A protein surface that mixes leucines with lysines poses a double problem: a binder has to cover greasy side chains while leaving nearby charges either solvated or paired. The site considered here, on an F420-non-reducing hydrogenase iron-sulfur subunit D domain-containing protein from unclassified Theionarchaea, was such a surface, largely helical with contributions from strand and loop residues.

The target sequence: MSKIVAFVCKWCARTGVELAEYEQFEYPEDFTVIYVNCTGRIDVQLILKTLEKVDGVLICGCHLGDDHYLNGNYKTLKKVLLTKKLLEQMGINPKRLRLEWISSTEAQKFTRITREMKREIDALRNE

The starting antibody Fv: VH: EVQLVQSGAEVKKPGSSVKVSCKASGGTSDDYAISWVRQAPGQGLEWMGVISETYRILNYAQKFQGRVTITADESTSTAYMELSSLRSEDTAVYYCARLDFLSDALDYWGQGTLVTVSS VL: NFMLTQPHSVSESPGKTVTISCTRSSGSIDDNPVQWYQQRPGSAPTTVIYEGSKRPSGVPDRFSGSIDSSSNSASLTISGLKTEDEADYYCQSLGDKILSVVFGGGTKLTVL

Computed backbone of the complex, before any changes:
Amino acid sequence: MSKIVAFVCKWCARTGVELAEYEQFEYPEDFTVIYVNCTGRIDVQLILKTLEKVDGVLICGCHLGDDHYLNGNYKTLKKVLLTKKLLEQMGINPKRLRLEWISSTEAQKFTRITREMKREIDALRNE
Amino acid sequence: EVQLVQSGAEVKKPGSSVKVSCKASGGTSDDYAISWVRQAPGQGLEWMGVISETYRILNYAQKFQGRVTITADESTSTAYMELSSLRSEDTAVYYCARLDFLSDALDYWGQGTLVTVSS
Amino acid sequence: NFMLTQPHSVSESPGKTVTISCTRSSGSIDDNPVQWYQQRPGSAPTTVIYEGSKRPSGVPDRFSGSIDSSSNSASLTISGLKTEDEADYYCQSLGDKILSVVFGGGTKLTVL
């Protein structure tokens, strides 16, 4: 069984995750969800240290594409992209790190993306 | 090497529309957006808008809101900018440029597309 | 949104040093990385400085950038001026909306 940590923004994405749990939209047992105040404060070293202990890291933040975009979410995008390049330099597959945007109403999206990521991580472990 | 190749020059009448294409080759699409910038003769650079299909980003400069439409076709790695209700003041060179998410720089520019609006 | 203000023109002799300023009207110059572009006549702009002070590969080390938080400004410094440096120079940073772009008005550099 893969071990995947999901860092979830508590302001918007948490409501979607909690709605999935409440409505019994199942997501894989492989995921441990950790709620954070701002995903933009998740630094590169935390992601790298987490990947030393688990098979994948998922970061769920608020949507970028509307008029309510927060600087924290753009900072999160930049940090994830930087971390993926560092993983490549270390010979680690960057698909072990994934960033997704989830609103408070997107419970089914959380279920879908976690299942997709589990399949990807399971495939990487079998290589 | 990353390259941005734009469609050719156009001559348009006032009141019409123009659609400029920008085909990207080389590199990966995950870590940048396509920004549109124009430059009237003898004038400075003027930002028009930006698109990233991967991250669902679409923003227009206020000046062009309502007249500009920016789209992308992931299957062909091509972005488009359409400007409607053309006026003589819209005569300019129109550039697409790659906005790099890590540096916030417009690190690669298309060759530019001259659009001339004349009666 | 904010504005980036540059001098309209600067001039200096070959071999000398010129500094082009870029002053931010509101908010802090430190909020977003500042880039500098060189545009020769008839050509697309090219990056000469990014993230305030970094040079892309192929840009000579006589091009340097700096940030002055106290004057809320960025500067492009070109030492050892060559006639080929004669161009328009633009500063740029991201604006308040995601991936919106703010350009300075541009500075025409003349090398006499």

All structures and effects on binding were computed, not measured, and may be mistaken. Residues are numbered sequentially along each chain, and the binder's are marked VH or VL.

At the start, VH F101, L102 and D104 of CDR-H3 lay against the target's helical stretch from Y74 to K85. VL L94 and L99 also met target Y74, while VH D31, Y55 and I57 touched target L81, L77 and L64, respectively. Each variant was made from, and compared with, the best design so far, called the working design.

VH F101Q left predicted binding unchanged. The phenylalanine had rested on target L77 and L81 and made a backbone hydrogen bond to target Y74. Glutamine kept the L81 contact, but its backbone bond went to target K78 and the pose shifted. VH Y55 gained contacts with target L81, L99 and W101 while packing around target Y74 and K78 loosened, so gains may have offset losses. The phenylalanine stayed.

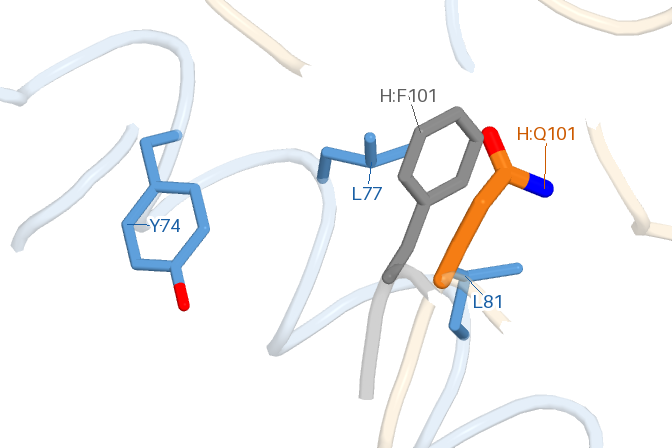
VH F101Q beside target Y74, L77 and L81, with the old side chain gray, the new one orange and target residues blue. The close-ups each come from a single predicted structure, whose polar contacts are dashed; the text counts only contacts that most of the models share.

In CDR-H1, VH D31G ranked about the same as the working design and was not kept. Glycine only grazed target L81, against which the aspartate had packed, suggesting that this contact was worth little.

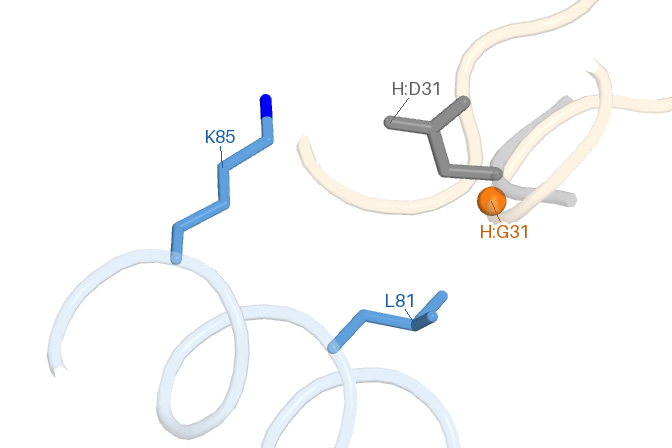
VH D31G with target L81 and K85.

Computed binding also held steady with VL I98W in CDR-L3. Isoleucine had scarcely reached target L64, whereas tryptophan lay against target L64, N73 and Y74, and VH Y55 gained a backbone hydrogen bond to target W101. Covering more surface brought no evident benefit, and the mutation was set aside.

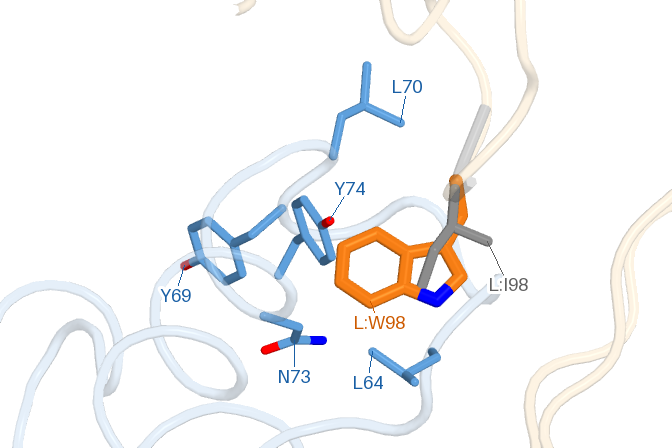
VL I98W among target L64, Y69, L70, N73 and Y74.

VH D30V, in CDR-H1, made no appreciable difference to the ranking. The aspartate had only brushed target L81, and valine found no lasting partner. A hydrophobic group presumably had nothing to bury itself against here, and the aspartate remained.

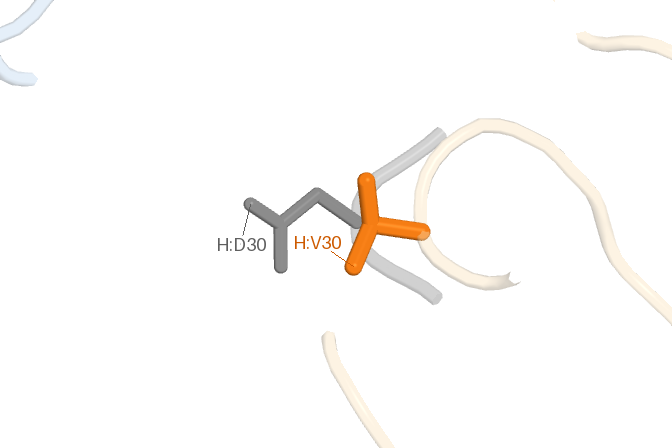
VH D30V, with no target residue near enough to be drawn.

With VH D104Q, computed binding went down sharply. This CDR-H3 aspartate had packed and hydrogen-bonded with target Y74 and formed a salt bridge with target K78. The variant could not be placed reliably on the target, so its contacts were unknown. An amide can hydrogen-bond but cannot balance a lysine's charge, making the lost ion pair a likely cause, perhaps along with the added length.

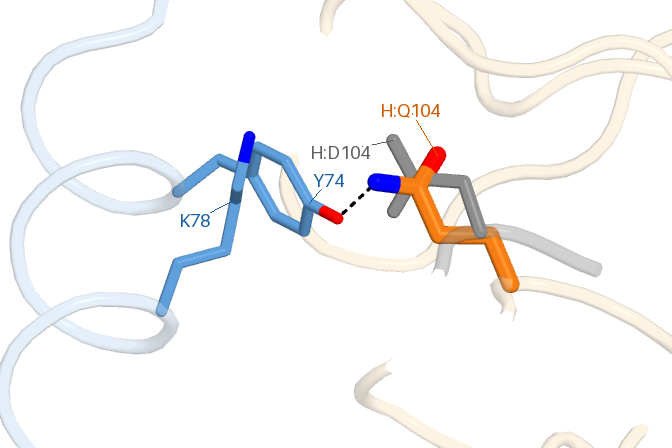
VH D104Q with target Y74 and K78.

VH D104E ranked worse than the working design. Glutamate preserved the aspartate's interactions with target Y74 and K78, and VH Y55 even gained the backbone bond to target W101, so the contacts alone did not explain the drop. The extra methylene may have cost strain or flexibility. Read together, the substitutions suggested that both charge and reach mattered, and VH D104 was retained.

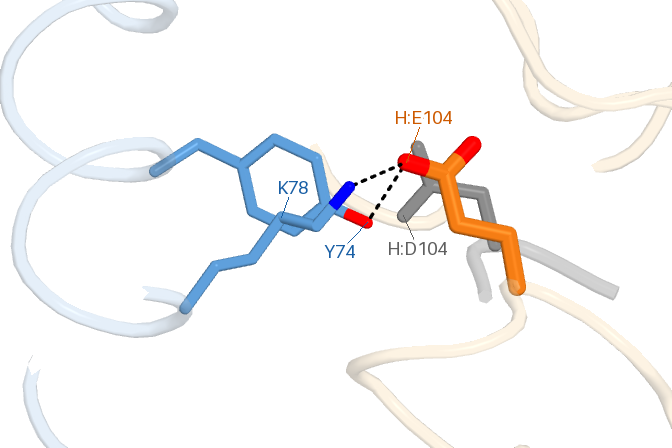
VH D104E next to target Y74 and K78.

Predicted binding was reduced by VL L94A in CDR-L3. The leucine had leaned on target Y74, and with alanine no dependable pose emerged. A methyl group was probably too small to support the tyrosine ring or the surrounding loop, and leucine stayed in place.

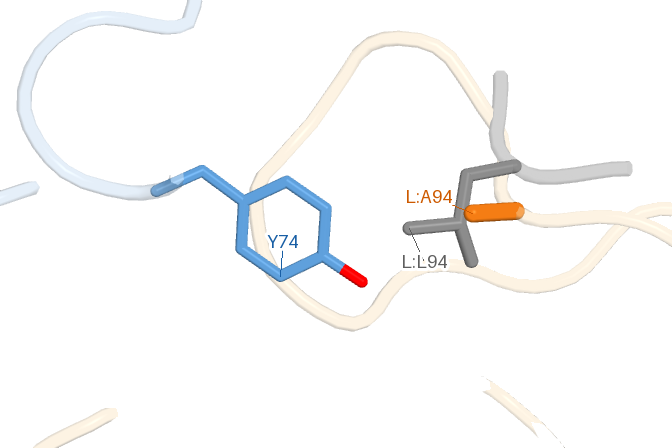
VL L94A with target Y74.

The CDR-H3 variant VH L102K ranked worse and was discarded. Leucine had nestled among target K78, L81, L82 and K85, while the lysine variant gave no trustworthy arrangement. Lysines have hydrocarbon stems that, together with leucines, can cradle a nonpolar side chain. A new positive charge in that cradle would probably be both poorly solvated and repelled.

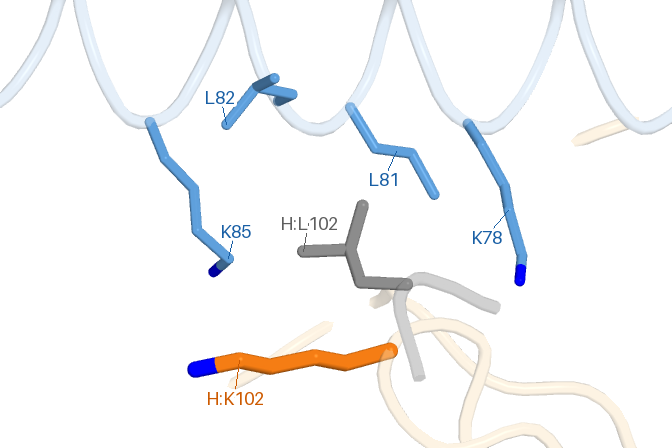
VH L102K among target K78, L81, L82 and K85.

VL L99I, in CDR-L3, improved predicted binding and entered the working design. Both isomers packed against target Y74. The visible change lay elsewhere, as VH Y55 gained packing with target L81 and L99 and a backbone hydrogen bond to target W101. Branching closer to the backbone may have seated the Fv more favorably, although the same VH Y55 contacts had appeared with VH F101Q without a net gain.

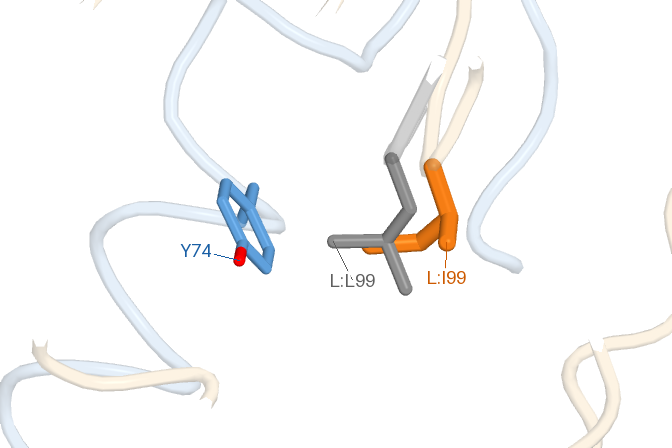
VL L99I beside target Y74.

Computed binding went up with VH R56E in CDR-H2, and the mutation was carried forward. Arginine had formed a salt bridge with target E100 but sat close to the positive target K109. Glutamate paired with K109 instead, and VH F101 and L102 gained backbone hydrogen bonds to target K78. Where opposite charges are neighbors, either can serve as a partner, and this lysine-rich site apparently preferred an acid.

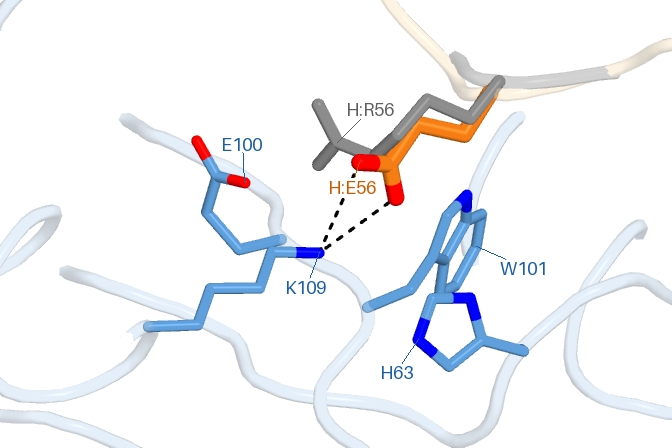
VH R56E with target H63, E100, W101 and K109.

VH D30I/L58N/N59Y together with VL I98Q ranked level with the working design. In CDR-H2, VH Y59 packed against target L64 and G65 and hydrogen-bonded to their backbone, where asparagine had made no stable contact. VH position 58 remained out of contact, VH I30 and VL Q98 only skimmed the target, and VH D31 lost its packing on target L81. Individual effects may have been small or may have cancelled, and none of these mutations was kept.

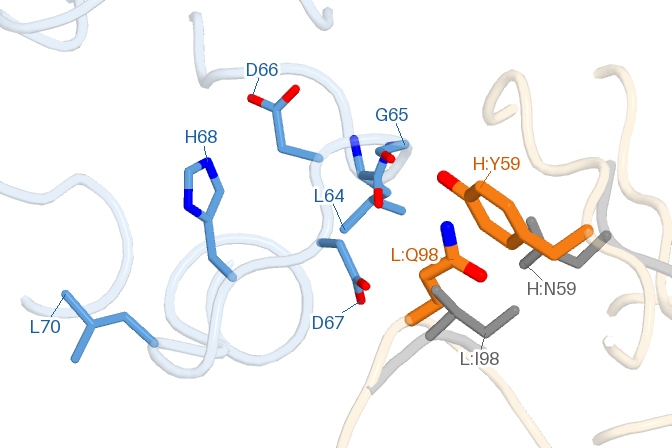
VL I98Q and VH N59Y by the target loop containing L64, G65 and D67.

VH D100Y in CDR-H3 ranked better and became part of the working design. The aspartate had no persistent target contact, the tyrosine merely grazed target K85, and the backbone bonds from VH F101 and L102 to target K78 disappeared. These contacts did not account for the gain. One possibility was that the ring helped shape the loop.

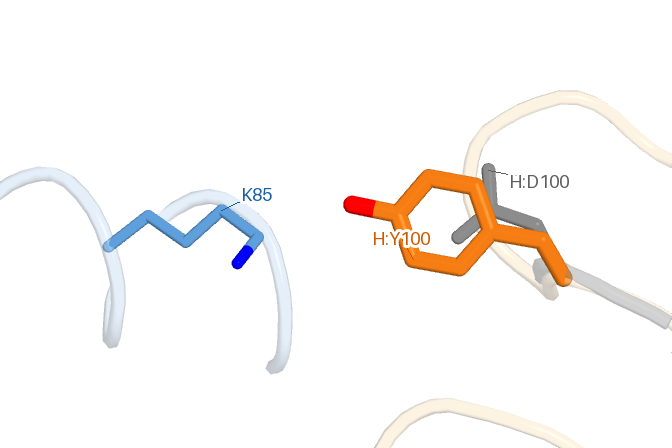
VH D100Y near target K85.

Predicted binding was unchanged by VH D30E, which was not adopted. Either acid made only glancing contact with target L81, so the added length found no new partner in this setting.

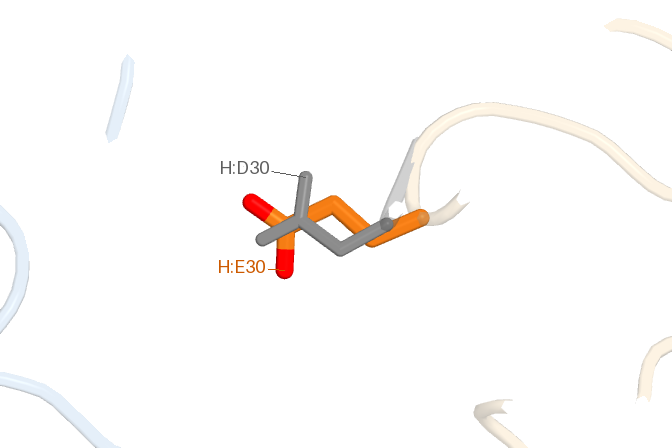
VH D30E, with no target residue within drawing distance.

Next door, VH D31E likewise left the ranking, and the working design, as they were. By this stage the aspartate both packed against target L81 and formed a salt bridge with target K85. Glutamate kept the bridge and gave up the packing, again suggesting that this L81 contact was dispensable.

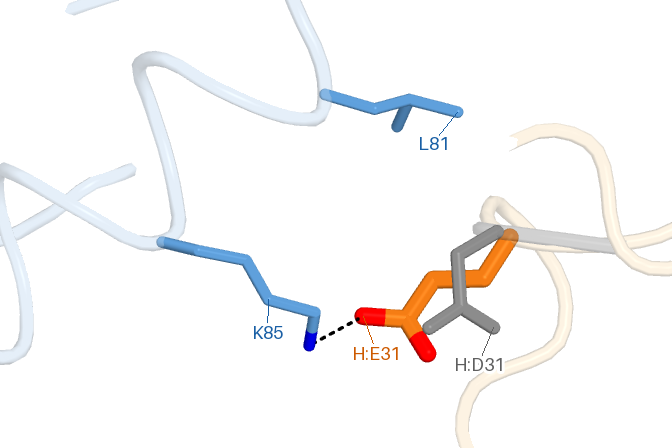
VH D31E with target L81 and K85.

VH Y100H sent computed binding down, so tyrosine was retained. Histidine lost the light touch on target K85, while VH F101 regained its backbone bond to target K78. Such small changes explained little. Since histidine also lacks the original negative charge, tyrosine seemed to offer something beyond removal of the acid, perhaps its larger, less polar ring.

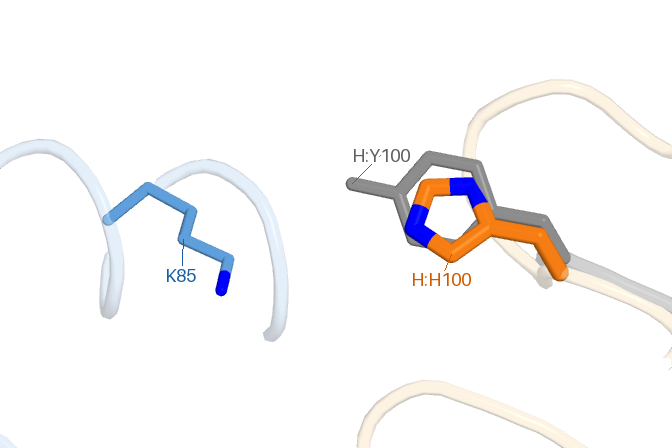
VH Y100H near target K85.

Combining VH D30E/D31E with VL P33Y/L94T improved predicted binding, and the whole set was kept. VH E30 now packed against target L81 and K84 and formed a salt bridge with K84, while VH E31 held the bridge to target K85 without packing on L81. In CDR-L1, VL Y33 just reached target K78, where proline had made no steady contact, and VL T94 touched target Y74 more lightly than leucine had. VH Y55 picked up packing on target L81 and L99, though VH E56 came close to the like charge of target E100.

The neighboring ion pairs offered a plausible explanation, but neither glutamate had helped alone and the VL mutations were not tested separately. The gain could therefore be credited only to the combination.

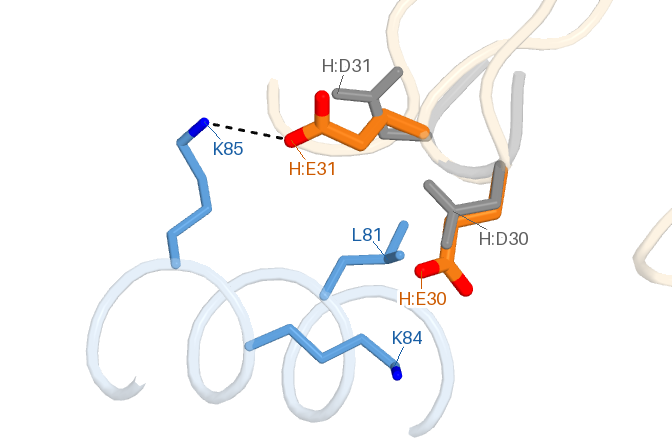
VH D30E/D31E with target L81, K84 and K85.

That variant was the best overall and ranked far better than the start, with a confidently predicted interface. It carried VH D30E/D31E/R56E/D100Y and VL P33Y/L94T/L99I.

The final sequence: VH: EVQLVQSGAEVKKPGSSVKVSCKASGGTSEEYAISWVRQAPGQGLEWMGVISETYEILNYAQKFQGRVTITADESTSTAYMELSSLRSEDTAVYYCARLYFLSDALDYWGQGTLVTVSS VL: NFMLTQPHSVSESPGKTVTISCTRSSGSIDDNYVQWYQQRPGSAPTTVIYEGSKRPSGVPDRFSGSIDSSSNSASLTISGLKTEDEADYYCQSTGDKIISVVFGGGTKLTVL

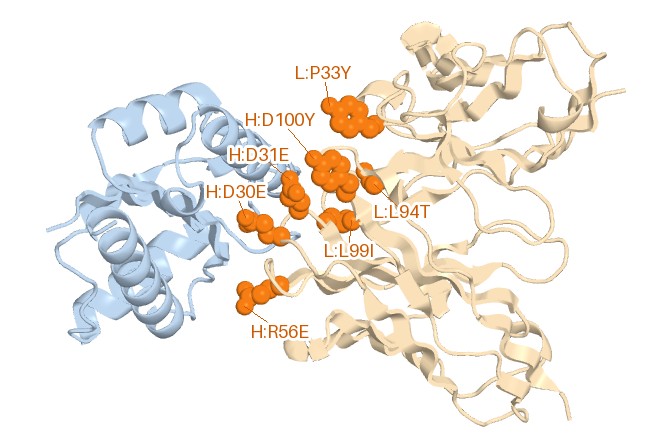
The whole final complex, with the target pale blue, the binder pale orange and side chains that differ from the start as orange spheres.

Taken together, the predictions favored a nonpolar center with acids placed against the target's lysines. VH F101, L102 and Y55 covered the helical patch of target Y74, L77, L81 and L82, although glutamine was tolerated at VH 101. VH I57 and VL I98 and I99 covered target L64, with isoleucine preferred over leucine at VL 99, which also met target Y74. Among the charges, the clearest preferences were a short aspartate at VH 104 for target Y74 and K78, and glutamate at VH 56 for target K109. Glutamates at VH 30 and 31, facing target K84 and K85, were favored as part of a set with VL Y33 and T94. Tyrosine was preferred at VH 100 despite little direct contact.

The changes to avoid, by these predictions, were neutralizing or lengthening VH D104, putting a positive charge at VH 102, trimming VL 94 to alanine and replacing VH Y100 with histidine. Extra aromatic contact around target L64 brought no computed advantage.